# Shaping a helical minibinder against RsmD

How does a helix grip a surface made largely of polar strands and loops? This site on the 16S rRNA methyltransferase RsmD from Mycoplasmopsis synoviae scatters a few greasy side chains among charges, amides and backbone groups. A binder must make up for the water it strips from any polar group it covers.

Target sequence: MLRVIAGKYRNRKVNQPSKETTRSTIEKIREAIFSSIAFKLPDKSFLDLFSGSGIWSIEASSRGASQVVGIEKDRKAYKIILENINSIKIDNISIKNIDAMEFIKNNTMVFDFIFIDPPFIRYDYINDSLKFIQENKSLNEDGEIILHTDDYRQVVVPEKLKIYKEKRYGKKFIYFIVWK

Starting minibinder, 69 residues: SEERELKRRYFRTQRERWRAGFRRLREMDRQGASQAELDAADAAQSAEMLALKEEYYRRRDEIRAAREQ

Predicted starting complex, target first:
């Protein structure tokens, strides 16, 4: 079971789609990411492209995002996310049960923050998402993409985007990506 | 500034329109709408959002061009 770290829903519990024990390293990474954007996030839009448990969506809402959109293709995980959102009584998260690549390829919204944490070894999803975001201008001029990966060598940043900050936790890399 | 106010208005409108469309799609689904009806409504929502976005960028570019004169 996962825990909301800070904000309006601090310490609320979030059920996972599969049985899993919350690891302090994963919680530490979530705290590090949201602490990095804490002063920027209030009243902003946040896209959780590969939602999984929905914890990133819920944390963003808890910390003052005005609008959160989460994408989850797995029907079982999607229903668990909805249950968690309803249990906590969150009213500003919209979860779509659709393939993340289909969503981002056809996305017509502009987000202030886009979180990308795809399934293990799907570096093609990372690279294609970055290309679609650039092509469709899915990221606000002042916005940031937050990318989690376990192999930085696989990441290809498109021409108009750049990494401006990085955090490392063992083999896990967090990149903060903005417009040039 | 004119540009900053335009941006604030766009993001507010984008948020409001997207949420309204999302609620409408959910209500249609709850009432038993067919997949074809849901797909059509989703496409209409996407077209509306794209038009809003294109108008924002068009107006922003006009403001920036006028500033350079």
């Amino acid at each position: 079971m996962l825990r909301v770290i800070a904000g309006k829903y601090r310490n609320r519990k979030v059920n996972q789609p599969s049985k899993e024990t919350t690891r302090s390293t994963i919680e530490k990474i979530r705290e590090a990411i949201f602490s990095s954007i804490a002063f920027k996030l209030p009243d902003k839009s946040f896209l959780d492209l590969f939602s999984g448990s929905g914890i990133w969506s819920i944390e963003a809402s808890s910390r003052g995002a005005s609008q959160v959109v989460g994408i989850e293709k797995d029907r079982k995980a999607y229903k668990i996310i909805l249950e968690n959102i309803n249990s906590i009584k969150i009213d500003n998260i919209s979860i779509k049960n659709i393939d993340a690549m289909e969503f981002i390829k056809n996305n017509t919204m502009v987000f202030d923050f886009i979180f990308i944490d795809p399934p293990f070894i799907r570096y093609d999803y990372i690279n294609d998402s970055l290309k679609f975001i650039q092509e469709n201008k899915s990221l606000n001029e002042d916005g940031e993409i937050i990318l989690h990966t376990d192999d930085y060598r696989q990441v290809v940043v498109p021409e108009k985007l750049k990494i401006y900050k990085e955090k490392r936790y063992g083999k896990k890399f967090i990149y903060f990506i903005v417009w040039k | 500034s004119e540009e900053r106010e335009l941006k604030r208005r766009y993001f507010r409108t984008q948020r409001e329109r997207w949420r309204a469309g999302f609620r409408r799609l959910r209500e249609m689904d709850r009432q038993g709408a067919s997949q074809a009806e849901l797909d059509a409504a989703d496409a209409a929502q996407s077209a509306e959002m794209l038009a809003l976005k294109e108008e924002y960028y068009r107006r922003r570019d006009e403001i920036r061009a006028a500033r350079e004169q």

All structures and outcomes here come from computation, not measurement. Each round changes binder residues in the incumbent, the best design so far, and is judged against it.

## The second helix and the target's lysines

Round 1. Which word fits the Y57F variant's binding, stronger or weaker?

Prediction: Stronger. On the binder's second helix, both Y57 and F57 lie against target K137. Removing the hydroxyl may make the ring a better neighbour for the lysine's hydrocarbon stem, though the contacts do not settle the cause. Y57F is carried forward.

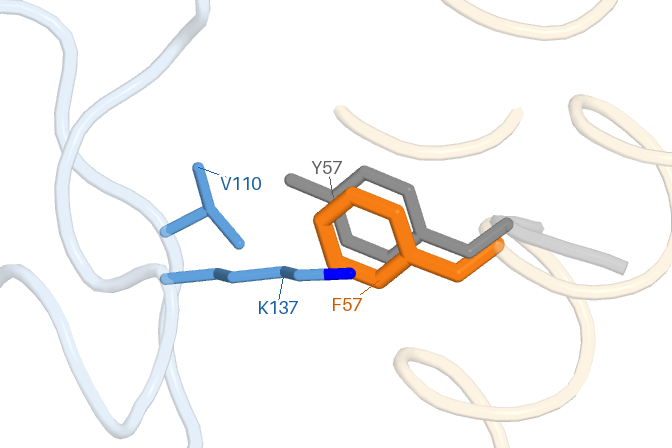
Y57F beside target V110 and K137, with the old side chain gray, the new one orange and target residues blue. Throughout, dashed lines are the polar contacts of just the one model drawn; a bond that most other predictions lack is treated as absent in the text.

Round 2. Do D42E and K53R together strengthen, weaken or preserve binding?

Prediction: They weaken it greatly. Binder E42 keeps the salt bridge to target K96. Binder R53 still hydrogen-bonds to the target's N136 backbone and touches V110, but trades K137 for T108. Both changes conserve charge, so the longer side chains may fit poorly, but neither can be blamed alone.

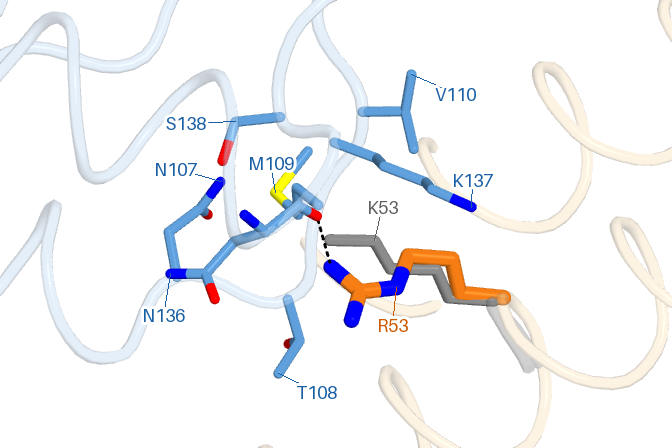
K53R among target T108, V110, N136 and K137.

## Both helices around the target's V110 loop

Round 3. Does Y10M with R19S weaken binding?

Prediction: Yes, severely. On the incumbent's first helix, Y10 rests on target V110, and R19 hydrogen-bonds to the backbone of target S66. The variant has no reliable modelled placement, so its contacts are unknown.

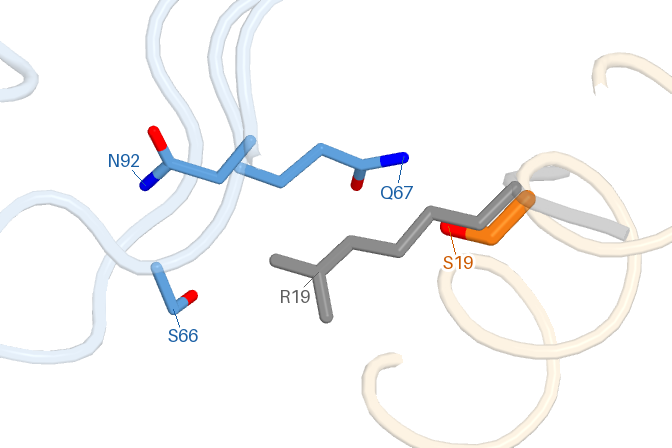
R19S, overlaid on the earlier design's pose, near target S66, Q67 and N92.

Round 4. Is binding stronger or weaker with Y10L alone?

Prediction: Much weaker. Leucine replaces the ring that covers target V110, and the binder's position becomes uncertain. Being hydrophobic is apparently not enough here.

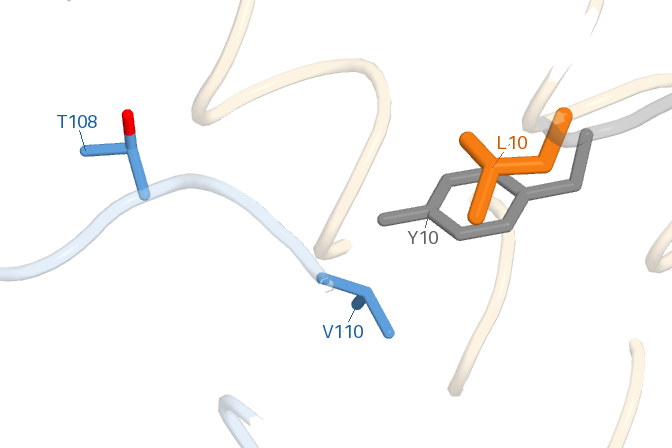
Y10L near target T108 and V110.

Round 5. What is the best estimate for F57L: binding strengthened, weakened or preserved?

Prediction: Sharply weakened. Binder F57 leans on target K137, whereas leucine only grazes it, and binder K7 loses its hydrogen bond to target N140. Tyrosine and phenylalanine both make the lysine contact, suggesting that it takes a ring's reach.

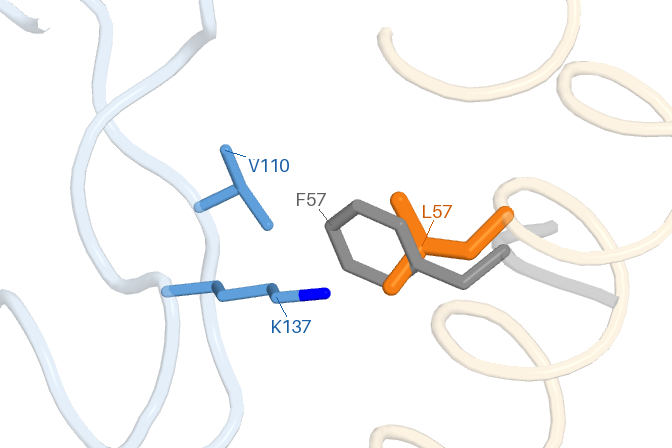
F57L beside target V110 and K137.

Round 6. Does Q14P weaken binding?

Prediction: Yes, greatly. Q14, on the binder's first helix, touches target M109 and hydrogen-bonds to the backbone of target V110. Proline cannot donate that bond and tends to kink helices. Either could explain why no convincing complex emerges.

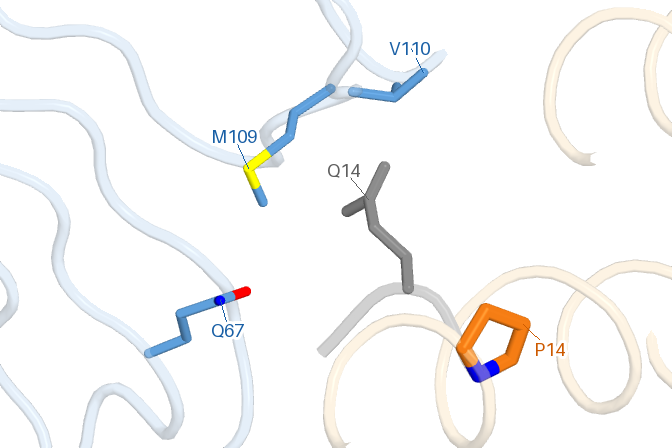
Q14P, overlaid on the earlier design's pose, near target Q67, M109 and V110.

Round 7. Stronger or weaker: which describes binding with R15Y and R60Q?

Prediction: Far weaker. Binder R15 touches target S66 and Q67. Tyrosine instead meets target Q67 and V69, and hydrogen-bonds to target S94 and the N92 backbone. On the second helix, however, Q60 merely brushes target E141, where R60 forms a salt bridge, and binder K7 loses its bond to target N140. The losses may outweigh the gains, but the two changes cannot be judged separately.

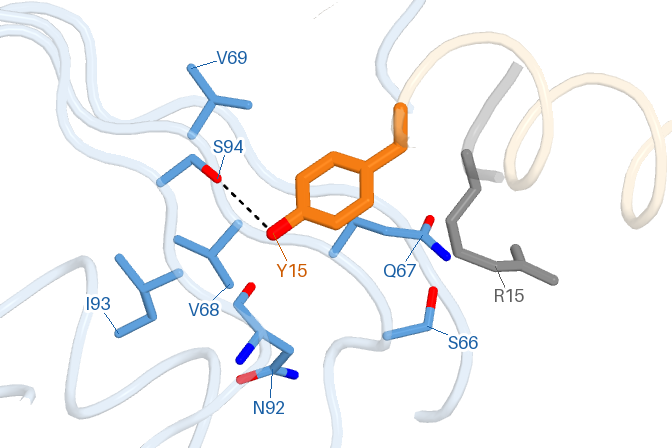
R15Y facing target Q67, V69, N92 and S94.

Round 8. Is L50F expected to strengthen, weaken or preserve binding?

Prediction: To weaken it substantially. Leucine and phenylalanine both reach target T108 from the binder's second helix, so the contacts leave the drop unexplained.

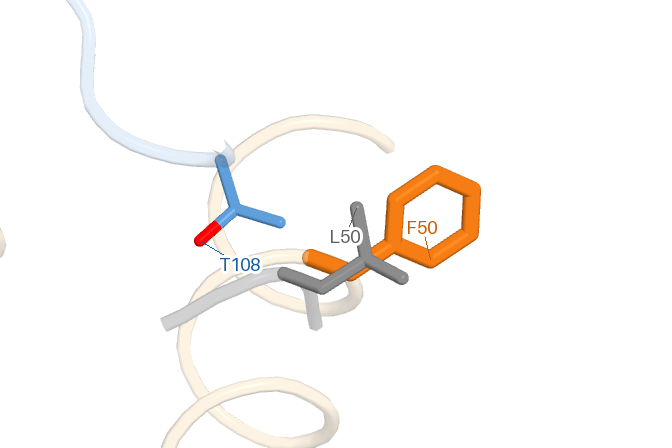
L50F beside target T108.

Round 9. Does Y10W weaken binding?

Prediction: Yes, by a wide margin. Tryptophan meets target V110 as tyrosine does, and binder R15 even gains a hydrogen bond to target S66. The contacts show no clear penalty. Since leucine also fares badly, this position may need tyrosine's particular shape or its hydroxyl.

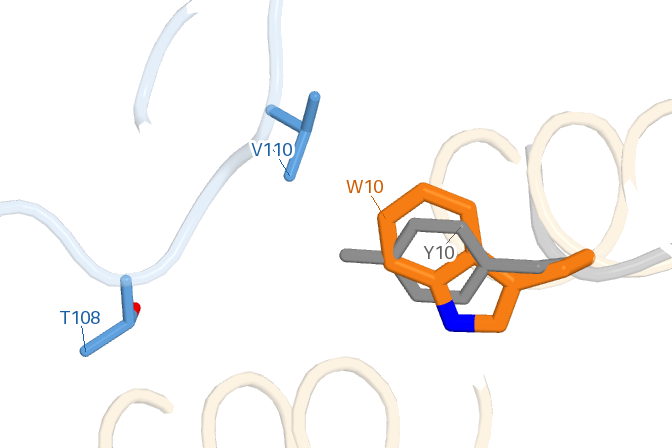
Y10W near target T108 and V110.

Round 10. Which word suits binding after L50V, stronger or weaker?

Prediction: Weaker, by far. With valine replacing the leucine that touches target T108, the binder cannot be placed with confidence. A smaller and a larger side chain both do poorly, which suggests a fit that depends on leucine's shape. Valine is also less comfortable in a helix.

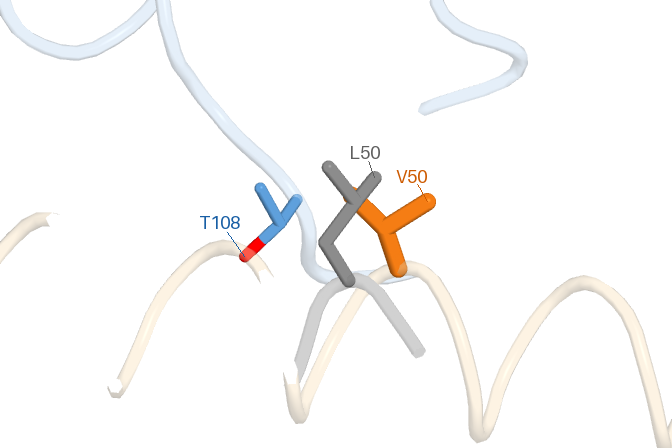
L50V beside target T108.

Round 11. Does pairing K7S with K53R strengthen, weaken or preserve binding?

Prediction: It weakens it heavily. On the first helix, K7 hydrogen-bonds to target N140 and forms a salt bridge with target D142, while binder K53 lies against target V110 and K137. Serine lacks lysine's charge and reach, and the variant's docking is unresolved. K53R features in this setback and in round 2, but each time with another change.

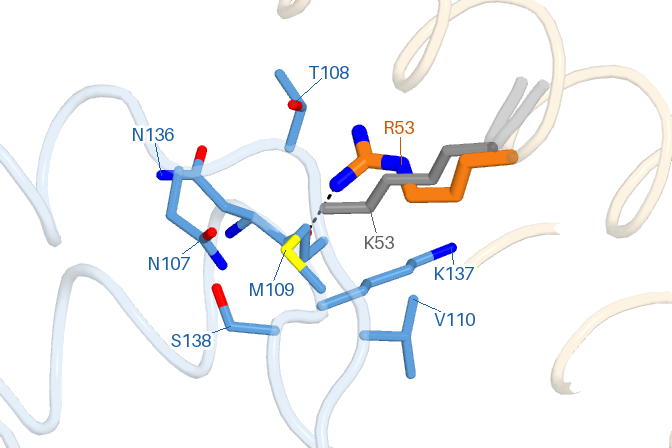
K53R near target T108, V110, N136 and K137.

Round 12. Do Q14N and L50I weaken binding?

Prediction: Yes, drastically. No dependable bound arrangement is found. Asparagine may be too short to keep glutamine's bond to the backbone of target V110, and isoleucine may branch awkwardly beside target T108. Either change could be responsible. The incumbent still carries only Y57F.

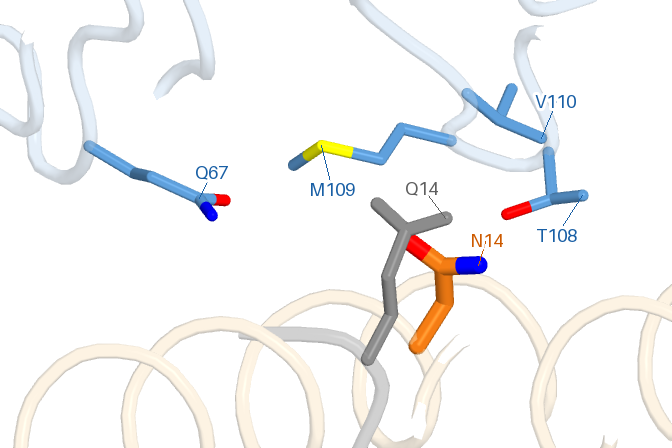
Q14N near target Q67, M109 and V110.

## The first helix along the target's strands

Round 13. Is the F22M variant's binding stronger or weaker?

Prediction: Stronger. Binder F22 contacts target S94 and I95, while methionine keeps only S94. Elsewhere, binder W18 exchanges target K96 for Q67, binder M49 meets target M109, and binder K53 gains a hydrogen bond to the backbone of target N107. The flexible methionine may let both helices settle more snugly. F22M joins the incumbent.

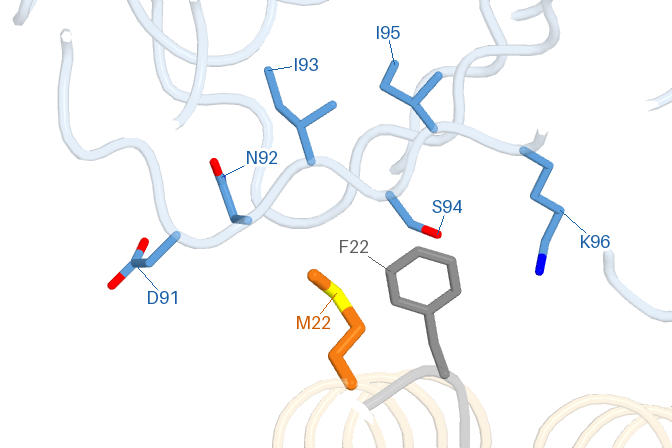
F22M alongside target N92, I93, S94 and I95.

Round 14. What is the best estimate for R15K with W18F: binding strengthened, weakened or preserved?

Prediction: Strengthened. Binder K15 keeps arginine's contact with target Q67 and adds a salt bridge to target D43. Binder F18 gives up target V69 but retains Q67, N92, S94 and M109. Binder Q14 also gains a hydrogen bond to target Q67. The smaller ring may leave room for these polar pairings, though neither change can take sole credit. Both are kept.

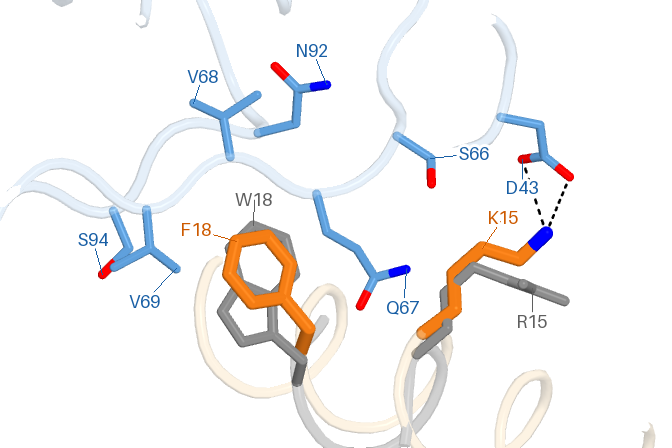
R15K and W18F facing target D43, Q67, V69, N92 and S94.

Round 15. Does Q14I weaken binding?

Prediction: Yes, severely. Binder Q14 now hydrogen-bonds to both target Q67 and the target's V110 backbone. Isoleucine's side chain can make neither bond, and the binding geometry becomes uncertain. Together with the proline and asparagine variants, this points to a need for an amide with glutamine's reach.

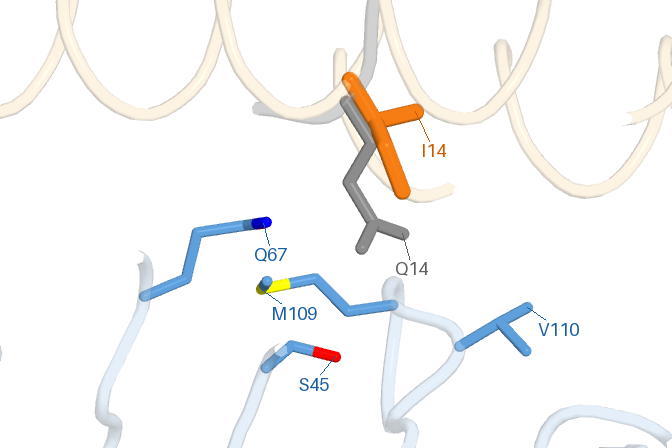
Q14I, overlaid on the earlier design's pose, near target Q67, M109 and V110.

Round 16. Stronger or weaker: which fits binding with R26K?

Prediction: Neither; it is about equal. Binder R26 only skims target D91, and lysine makes no lasting contact, so this position probably contributes little. The incumbent keeps R26.

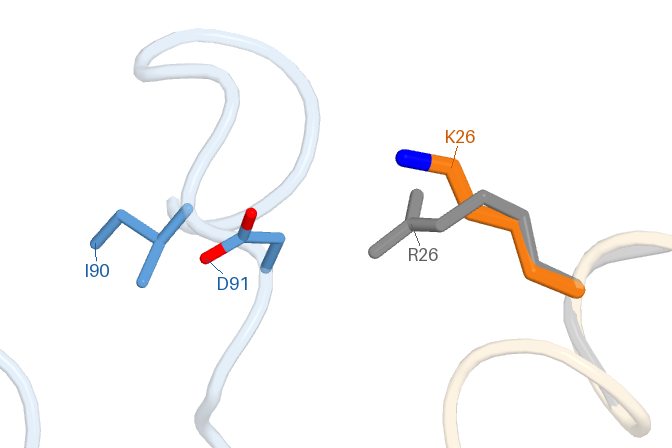
R26K near target I90 and D91.

## The whole interface

The best design carries Y57F, F22M, R15K and W18F, and is predicted to bind far more strongly than the start.

Final sequence: SEERELKRRYFRTQKERFRAGMRRLREMDRQGASQAELDAADAAQSAEMLALKEEYFRRRDEIRAAREQ

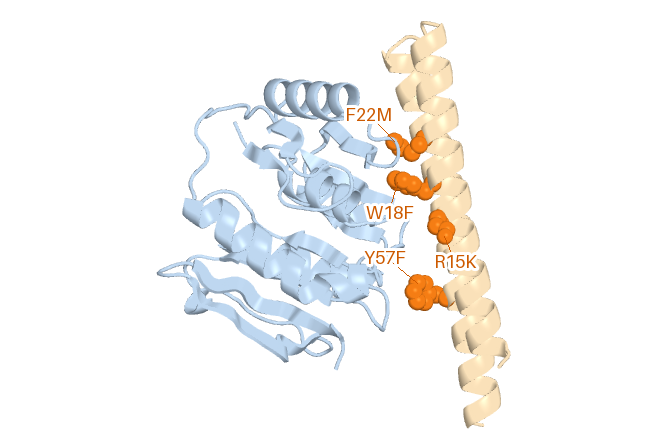
The final complex, with the target pale blue, the binder pale orange and the side chains changed from the start as orange spheres.

What does this target want from a binder? Around the target's T108, M109 and V110, the predictions favor closely matched side chains: tyrosine at binder position 10, leucine at 50, and a glutamine at 14 that links the target's loop backbone to its Q67. Against target K137, they prefer a ring without a hydroxyl at binder position 57. Along the strands, they favor a flexible methionine at binder position 22, and the pairing of phenylalanine at 18 with a lysine at 15 that reaches target D43.

The favored design also keeps binder K7, R60 and R64 facing the target's acidic E141 and D142, binder D42 paired with target K96, and binder K53 bonded to the target's backbone, though none of these is tested alone. The predictions argue against resizing binder positions 10 and 50, giving up the glutamine at 14 or the ring at 57, and assuming that a similar side chain or an extra hydrogen bond is automatically safe.